# Designing a minibinder for a Legionella C-type lysozyme inhibitor domain-containing protein

Target sequence: MKKGLAVLMVFLGFPVFAGTKTMECVLQGVSERVIFALPEKAGEMPSIDFVYPVKVSLYSLRDNNLLLMAVDSEDSSRPRLFISAQKTANQSGYDGQFMTDAGGNALQVDNGPVRCHLKQLNRPE

Starting minibinder: DDFDEEDEEVLERFLEKFESASPDNPRARIYLIIQLIIFAAKKGPLTEEMEDMIHELVRVMRKNKGKKDDEEWKEELLSKVEKLVEKFLSQ

Modelled complex:
């Protein structure tokens, strides 16, 4: 009897562990991309690196939708980043609109198209 | 369901600001919508229906980018803002 087949069945039955998943968003007219790691725990907020310190106040990633809002960490009434995007039926990405405010005392609001893609850091081949 | 005076005042001020914002300034309109989202999030978590309404509202704002003024588009946008506000008040 073949003990090697038992070893092969263990390997074939081993779950594929996905590496860290990140969302990478290209904001039209903004040179820096917005990149964040997907939270692993339900209800946890992603961390966003922005030109000013921000705190994510709203995060919802559903099968077909991404909704993200980050406010200034020192002024929670001042939104700094907003993304509303939908996954298209024949696309692997999310397409939508963004708003950023990179201003100091005065607002410096930009808005426009955004495209986001999921990336997986240690994909098995 | 009784509306609080505060809820009605918030609605009236938001609609006034939204109607007074320039139709040709999408920056001002998206900022007002985000302020409504901030206010709604303080009342409780957004429902999936409210999230869908937000996405649709943002899609409508995108639809007229680069076009000249379109009264039909302005009416659609205002109607969706009014529906979102009504949904908020029914929570």
């Amino acid at each position: 009897m073949k003990k090697g087949l038992a070893v092969l069945m263990v390997f074939l039955g081993f779950p594929v562990f996905a590496g860290t998943k990140t969302m990478e968003c290209v904001l039209q007219g903004v040179s820096e991309r917005v990149i964040f790691a997907l939270p692993e725990k339900a209800g946890e907020m992603p961390s966003i690196d922005f030109v000013y310190p921000v705190k994510v106040s709203l995060y919802s990633l559903r099968d077909n939708n991404l909704l993200l809002m980050a406010v200034d960490s020192e002024d929670s009434s001042r939104p700094r980043l907003f993304i509303s995007a939908q996954k298209t039926a024949n696309q692997s990405g999310y397409d939508g609109q963004f708003m950023t405010d990179a201003g100091g005392n005065a607002l410096q609001v930009d808005n426009g198209p955004v495209r986001c893609h999921l990336k997986q850091l240690n994909r098995p081949e | 369901d009784d509306f609080d005076e505060e809820d009605e005042e918030v609605l009236e001020r938001f609609l006034e600001k939204f109607e007074s914002a320039s139709p040709d300034n999408p920056r001002a309109r998206i900022y007002l919508i985000i302020q409504l989202i901030i206010f709604a999030a303080k009342k409780g978590p957004l429902t999936e229906e409210m999230e869908d309404m937000i996405h649709e509202l943002v899609r409508v704002m995108r639809k007229n980018k680069g076009k000249k003024d379109d009264e039909e588009w302005k009416e659609e946008l205002l109607s969706k803002v009014e529906k979102l506000v009504e949904k908020f008040l029914s929570q």

All structures and binding effects described here are predicted by computation, not measured in a laboratory.

## Polar contacts on the binder's helices 2 and 3

Trial 1. Should I expect D52E to boost binding?

Result: No, expect essentially no change from the baseline, the best design so far. In helix 3, the binder's Asp52 forms a salt bridge with the target's Arg62, while the longer Glu finds no lasting partner. New contacts elsewhere, including a salt bridge from binder Arg27 to target Asp110, may compensate. The starting design remains the baseline.

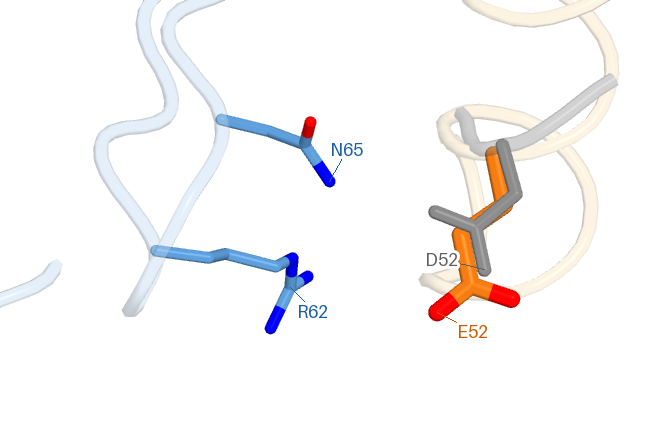
D52E near target Arg62 and Asn65, with the old side chain in gray, the new one in orange and target residues in blue. Throughout, dashed lines are the polar contacts of just the one model drawn; a bond that most other predictions lack is treated as absent in the text.

Trial 2. What is the expected binding outcome of R27N with A41T?

Result: Probably improved binding. In helix 2, binder Arg27 simply rests against target Val109. Asn keeps that contact and adds hydrogen bonds to the Val109 backbone and to target Asn111. Binder Thr41 grazes target Ser57 and Met69, where Ala had no stable contact. The short amide's hydrogen bonds are a plausible cause, but neither mutation is tested alone. Both enter the baseline.

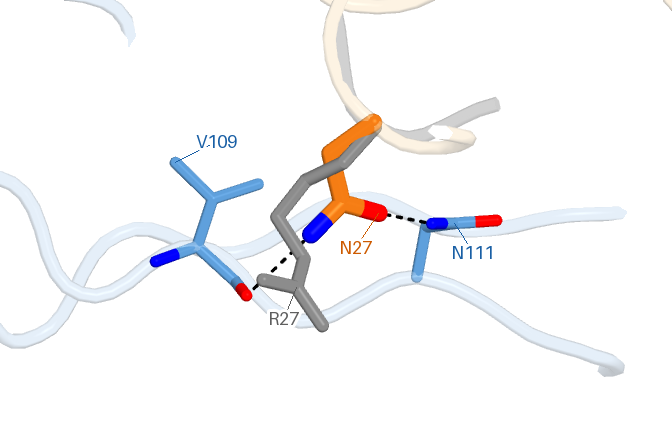
R27N beside target Val109 and Asn111.

## The binder's hydrophobic face and its acidic edge

Trial 3. Does the Y31L, D52E variant lose predicted affinity for the target?

Result: No, predicted affinity is preserved. Binder Tyr31 lies against target Pro79, Leu107 and Val109, whereas the smaller Leu meets Met99 instead. Binder Glu52 gives up the salt bridge and only brushes target Asn65, and binder Asn27 loses its backbone hydrogen bond. The contacts do not explain why these losses cost so little. Neither mutation is kept.

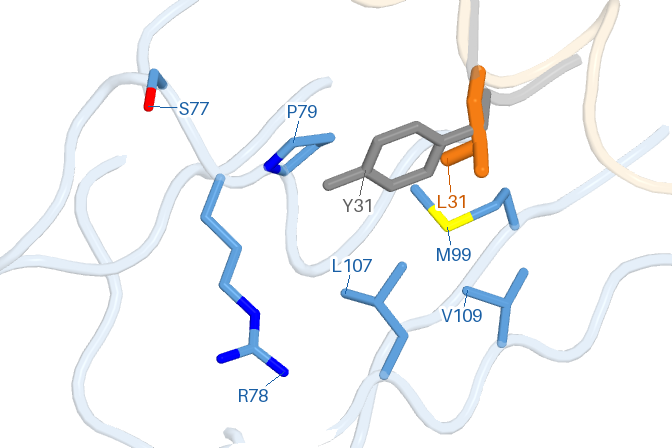
Y31L among target Pro79, Met99, Leu107 and Val109.

Trial 4. What are D52Q and I54W likely to do to binding?

Result: Likely diminish it greatly. In the baseline's helix 3, Asp52 pairs with target Arg62 and Ile54 sits against target Leu67. The variant has no reliably predicted binding position, so its contacts are unknown. Because earlier variants tolerate losing that salt bridge, crowding by the bulky Trp is the likelier culprit, though this is an inference. Both are dropped.

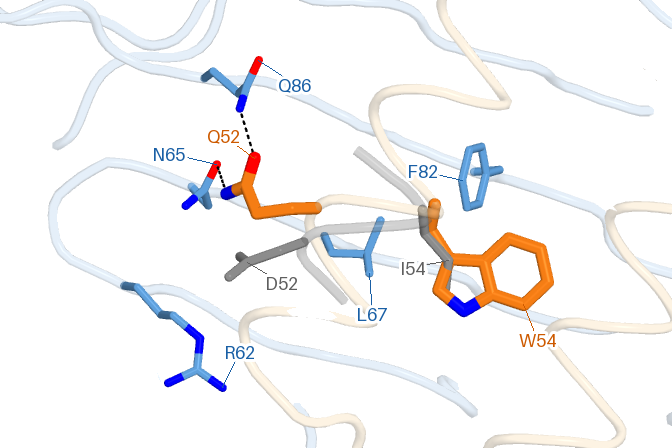
I54W and D52Q with target Arg62, Asn65, Leu67 and Phe82.

Trial 5. A quick check on I30L with I37W: predicted gain, loss or wash?

Result: A large predicted loss. In the binder's helix 2, Leu30 keeps the contact Ile had with target Asn111 and adds Met99. Ile37 nestles against target Met69 and Phe82, but Trp loses Phe82 and reaches Leu58. Its large ring may fit this hydrophobic patch poorly, although Leu30 could share the blame. The baseline stands.

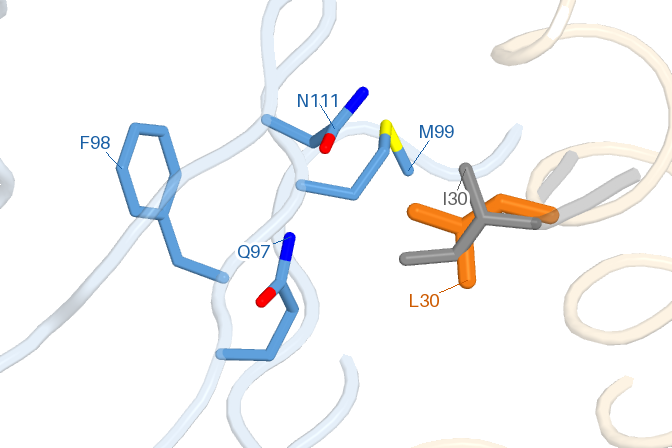
I30L near target Met99 and Asn111.

Trial 6. Is E48L best labelled a predicted gain, loss or neutral change?

Result: Neutral. In helix 3, binder Glu48 leans on target Arg62 and hydrogen-bonds to it through the backbone. Leu retains only the packing, while the binder's own Arg62 gains a salt bridge to target Asp95. A negative charge at position 48 seems dispensable, perhaps because other acids lie nearby. Glu48 stays.

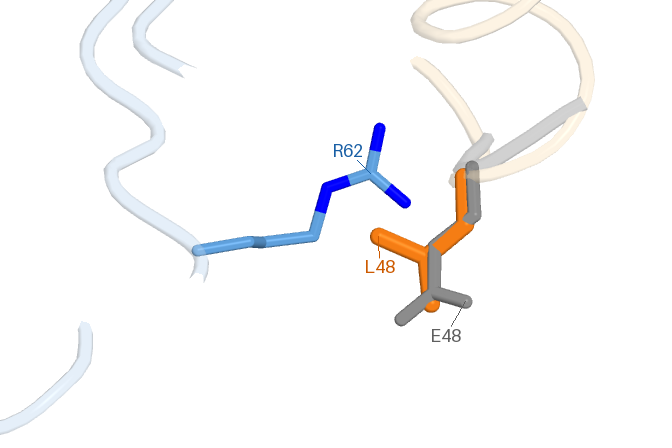
E48L beside target Arg62.

## Helix 2 near the target's Phe82, Met99 and Asn111

Trial 7. Should I expect I30H to strengthen binding?

Result: No, expect a decline. Like Ile30, the binder's His touches target Asn111, and it adds a hydrogen bond there. However, binder Gln35 loses its hydrogen bond to the backbone of target Ser77, and binder Arg62 leaves target Gly96. A rigid, polar ring may sit awkwardly beside the target's nonpolar Phe82 and Met99, unsettling the wider fit. Ile30 is retained.

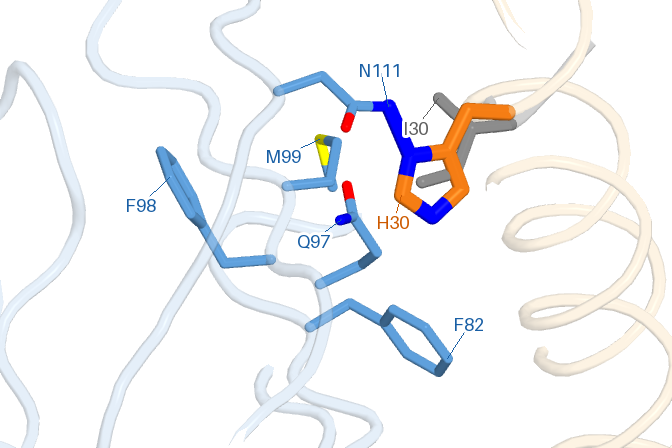
I30H with target Phe82, Met99 and Asn111.

Trial 8. What binding outcome is expected from I34A?

Result: Probably stronger binding. Binder Ile34 contacts target Pro79, Phe82 and Met99, while Ala contacts Met69 and Pro79. Further along the binder, Gln35 trades its hydrogen bond to target Ser77 for packing against Pro79, and Lys42 now hydrogen-bonds to Ser77. The smaller side chain may let helix 2 settle more snugly against the target. I34A joins R27N and A41T in the baseline.

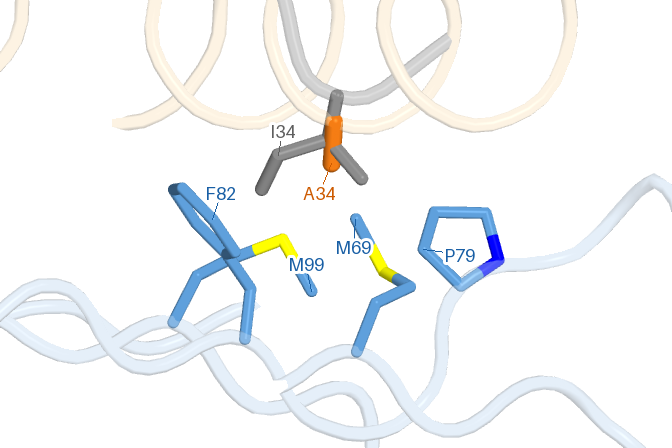
I34A facing target Met69, Pro79, Phe82 and Met99.

Trial 9. Is the I30M variant predicted to lose affinity?

Result: No, affinity is predicted to hold. In this baseline, binder Ile30 touches target Phe82, Met99 and Asn111. Met keeps them all and extends to Gln97. A flexible, nonpolar chain appears to suit the site, but the extra reach brings no clear benefit, so Ile30 stays.

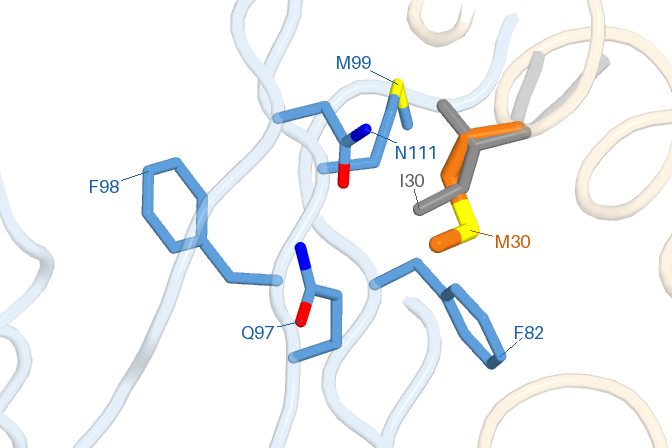
I30M against target Phe82, Gln97, Met99 and Asn111.

Trial 10. What is A28M likely to do to binding?

Result: Likely nothing. Neither Ala nor Met at this helix 2 position holds a contact with the target, so the added hydrophobic surface has no partner there. The neighbouring binder Asn27 loses its hydrogen bond to target Asn111 at no evident cost. The mutation is not adopted.

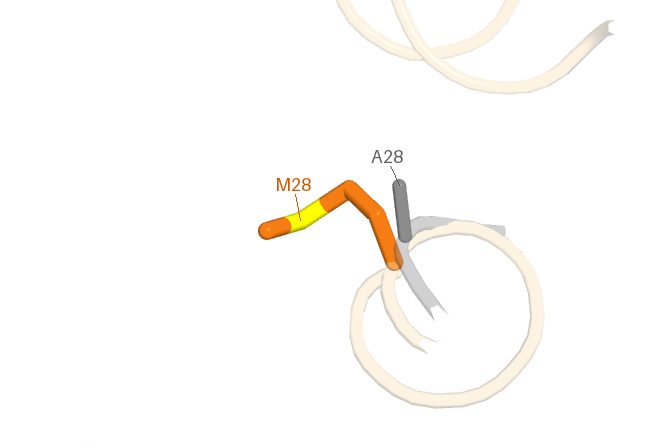
A28M, with no target residue close enough to be drawn.

## The rim of the interface

Trial 11. Do E48D and K65S add up to a predicted gain, loss or wash?

Result: A predicted wash. Here binder Glu48 packs and forms a salt bridge with target Arg62, which the shorter Asp scarcely reaches. In a binder loop, Lys65 skims target Gln97, Gly112 and Pro113, and Ser loses even that. Both positions appear to contribute little, and the baseline is unchanged.

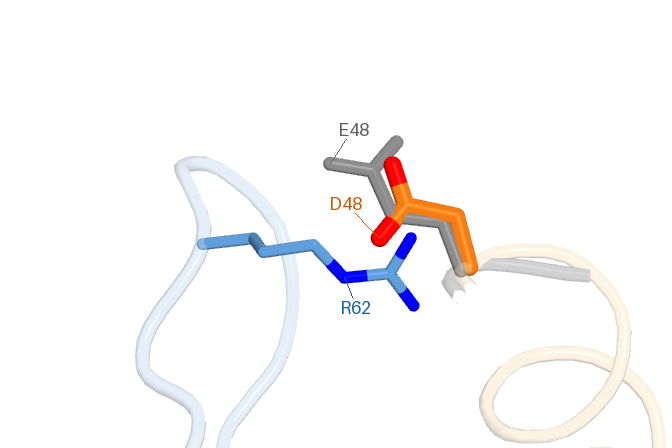
E48D near target Arg62.

Trial 12. In predicted binding, is N27D with I38T a gain, a loss or neutral?

Result: Neutral. Binder Asp27 stays against target Val109 but replaces the hydrogen bonds of Asn with a bond to the target's Asn111 backbone. Binder Ile38 spans target Met69, Val71, Ser77 and Pro79, and the smaller Thr keeps only Val71 and Ser77. Binder Ile54 gains contact with target Phe82, possibly offsetting the lost packing. Neither mutation is carried forward.

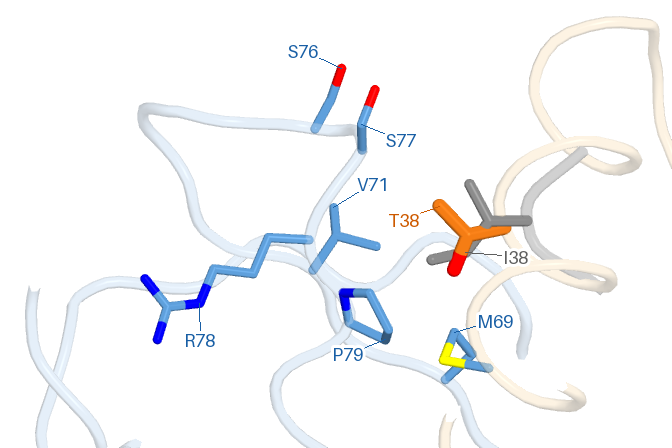
I38T beside target Met69, Val71, Ser77 and Pro79.

Trial 13. Should I expect better binding from K42T?

Result: No, expect no real change. In helix 2, binder Lys42 lies along target Ser76 and hydrogen-bonds to Ser77, while Thr makes no lasting contact. Such a bond at the edge of an interface may be worth little because water can replace it. Lys42 remains.

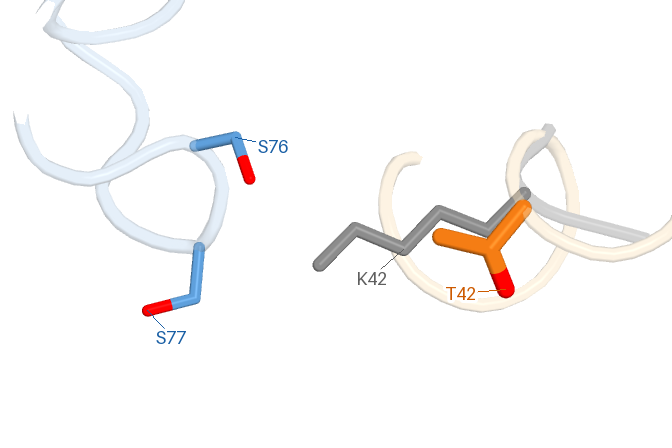
K42T near target Ser76 and Ser77.

Trial 14. What is the expected effect of E48D with D52E?

Result: Probably unchanged binding. This time binder Asp48 preserves both the packing and the salt bridge that Glu makes with target Arg62. Binder Glu52 exchanges its bridge to that arginine for a hydrogen bond to target Asn65, and binder Arg59 meets target Gln86. This polar patch seems to accept several arrangements. The baseline stands.

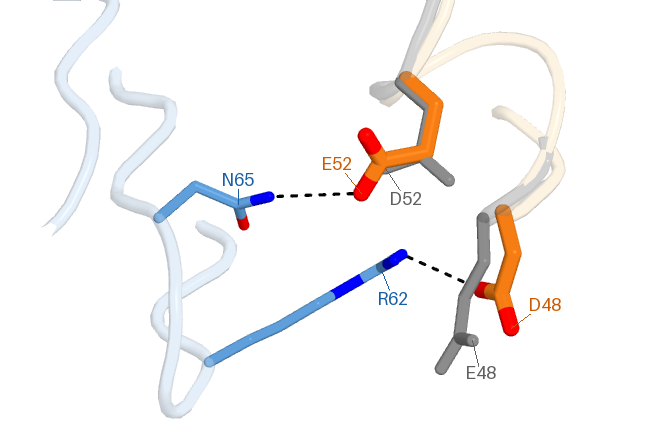
E48D and D52E with target Arg62 and Asn65.

## Helix 2 along the target's Ser76 to Pro79 loop

Trial 15. Does the Q35H, I38P variant lose predicted affinity?

Result: Yes, a great deal of predicted affinity is lost. Binder His35 keeps the contact Gln had with target Pro79 and hydrogen-bonds to the Ser77 backbone. Binder Pro38 retains only target Val71, losing Met69, Ser77 and Pro79. Binder Lys42 lets go of the target loop, and Asn27 loses its bond to target Val109. Proline lacks the backbone NH that a helix needs and may distort helix 2, though its effect is not isolated. Both are dropped.

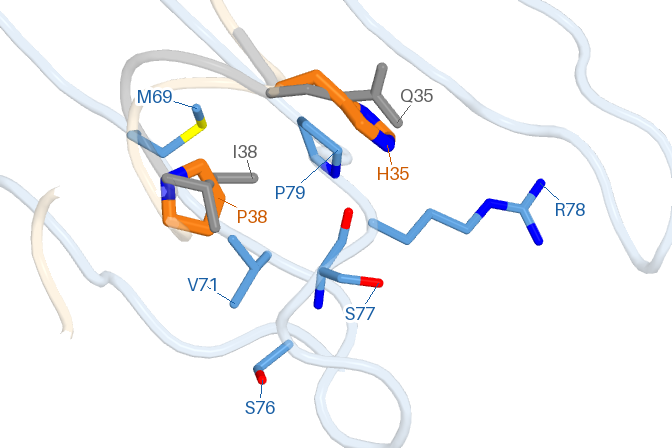
I38P and Q35H with target Met69, Val71, Ser77 and Pro79.

Trial 16. How are I38L and E51Q likely to affect binding?

Result: Likely very little. Binder Leu38 keeps target Val71, Ser77 and Pro79 but loses Met69. In helix 3, Gln51 preserves the contacts of Glu with target Ser60 and Leu67, and replaces the salt bridge to target Arg62 with a hydrogen bond. Binder Lys42 leaves the loop, while Ala34 gains target Phe82. Similar size probably explains the tolerance. Neither mutation is kept.

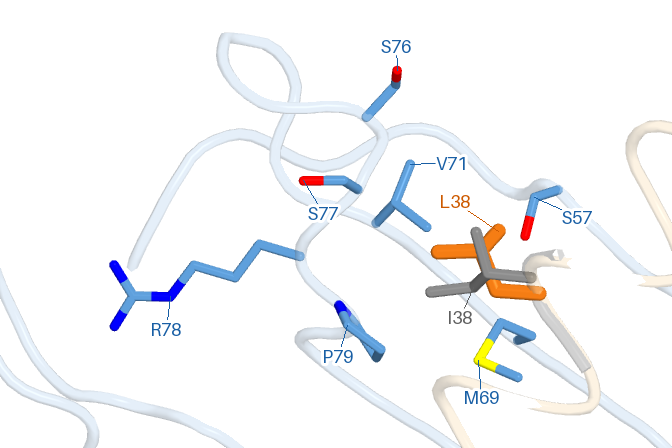
I38L among target Met69, Val71, Ser77 and Pro79.

Trial 17. Q35I with I38W: is the prediction a gain, a loss or a wash?

Result: A large predicted loss. Binder Ile35 touches target Pro79, as Gln does. Trp38 leaves target Met69, Val71 and Pro79 to lie against Ser76 and Ser77, hydrogen-bonding to the Ser76 backbone. Binder Ala34 loses target Met69, and Lys42 loses the loop. Trp may be too big for the space Ile fills, but Ile35 could also contribute. The baseline stands.

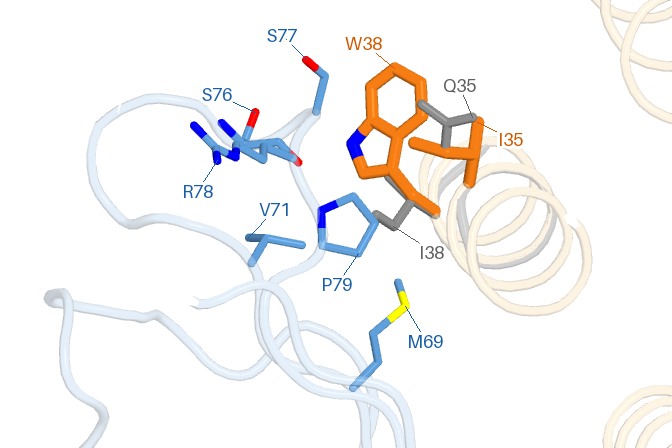
I38W and Q35I with target Val71, Ser76, Ser77 and Pro79.

Trial 18. Which label fits the prediction for Q35E with D52E: gain, loss or neutral?

Result: Neutral. Binder Glu35 rests against target Pro79 just as the similarly shaped Gln does. Glu52 again forfeits the salt bridge to target Arg62, while binder Arg59 picks up target Gln86. The added charge at position 35 seems tolerated, but neither mutation is adopted.

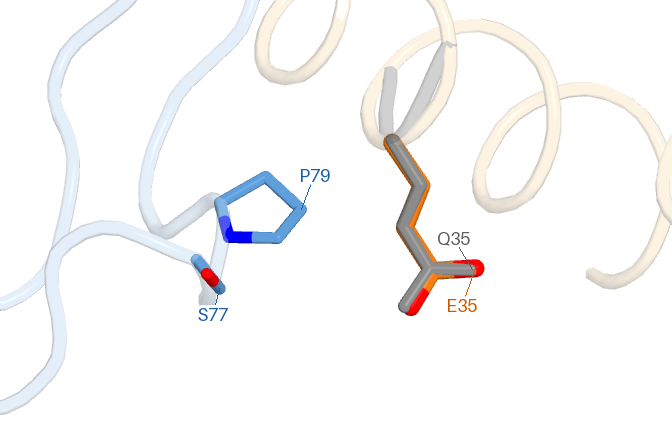
Q35E near target Ser77 and Pro79.

## The whole interface

The best design overall carries R27N, I34A and A41T. It is predicted to bind far better than the starting design, and its interface is modelled with confidence.

Final minibinder: DDFDEEDEEVLERFLEKFESASPDNPNARIYLIAQLIIFATKKGPLTEEMEDMIHELVRVMRKNKGKKDDEEWKEELLSKVEKLVEKFLSQ

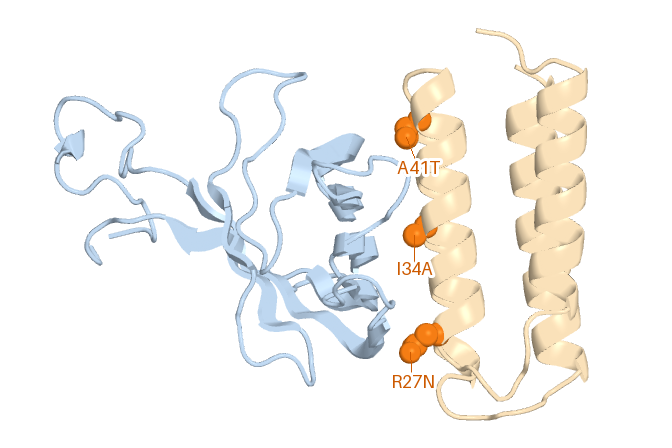
The final complex, with the target in pale blue, the binder in pale orange and side chains that differ from the start as orange spheres.

What does this target want from a binder?

The predictions favor a close-fitting, mostly nonpolar helix 2 across the target's Met69, Pro79, Phe82 and Met99. On the binder, that means small Ala at 34, Ile or Met at 30, Ile at 37 and a medium-sized residue at 38, where Leu and Thr are tolerated alongside other mutations. Tyr31 covers target Leu107 and Val109, though Leu appears acceptable. Asn27, favored together with Thr41, offers hydrogen bonds to target Val109 and Asn111.

On helix 3, the modelled interface uses Ile54 against target Leu67, and His55 and Val58 around target Ser84, although the latter two are untested. Binder Glu48, Glu51 and Asp52 complement target Arg62, yet no one of their salt bridges appears essential. Binder positions 28, 42 and 65 also seem forgiving.

The predictions disfavor His at 30. They also argue against Trp at 37, 38 or 54 and Pro at 38, with the caveat that each is tested only beside another mutation. Overall, they favor side chains that fit the available space over added bulk.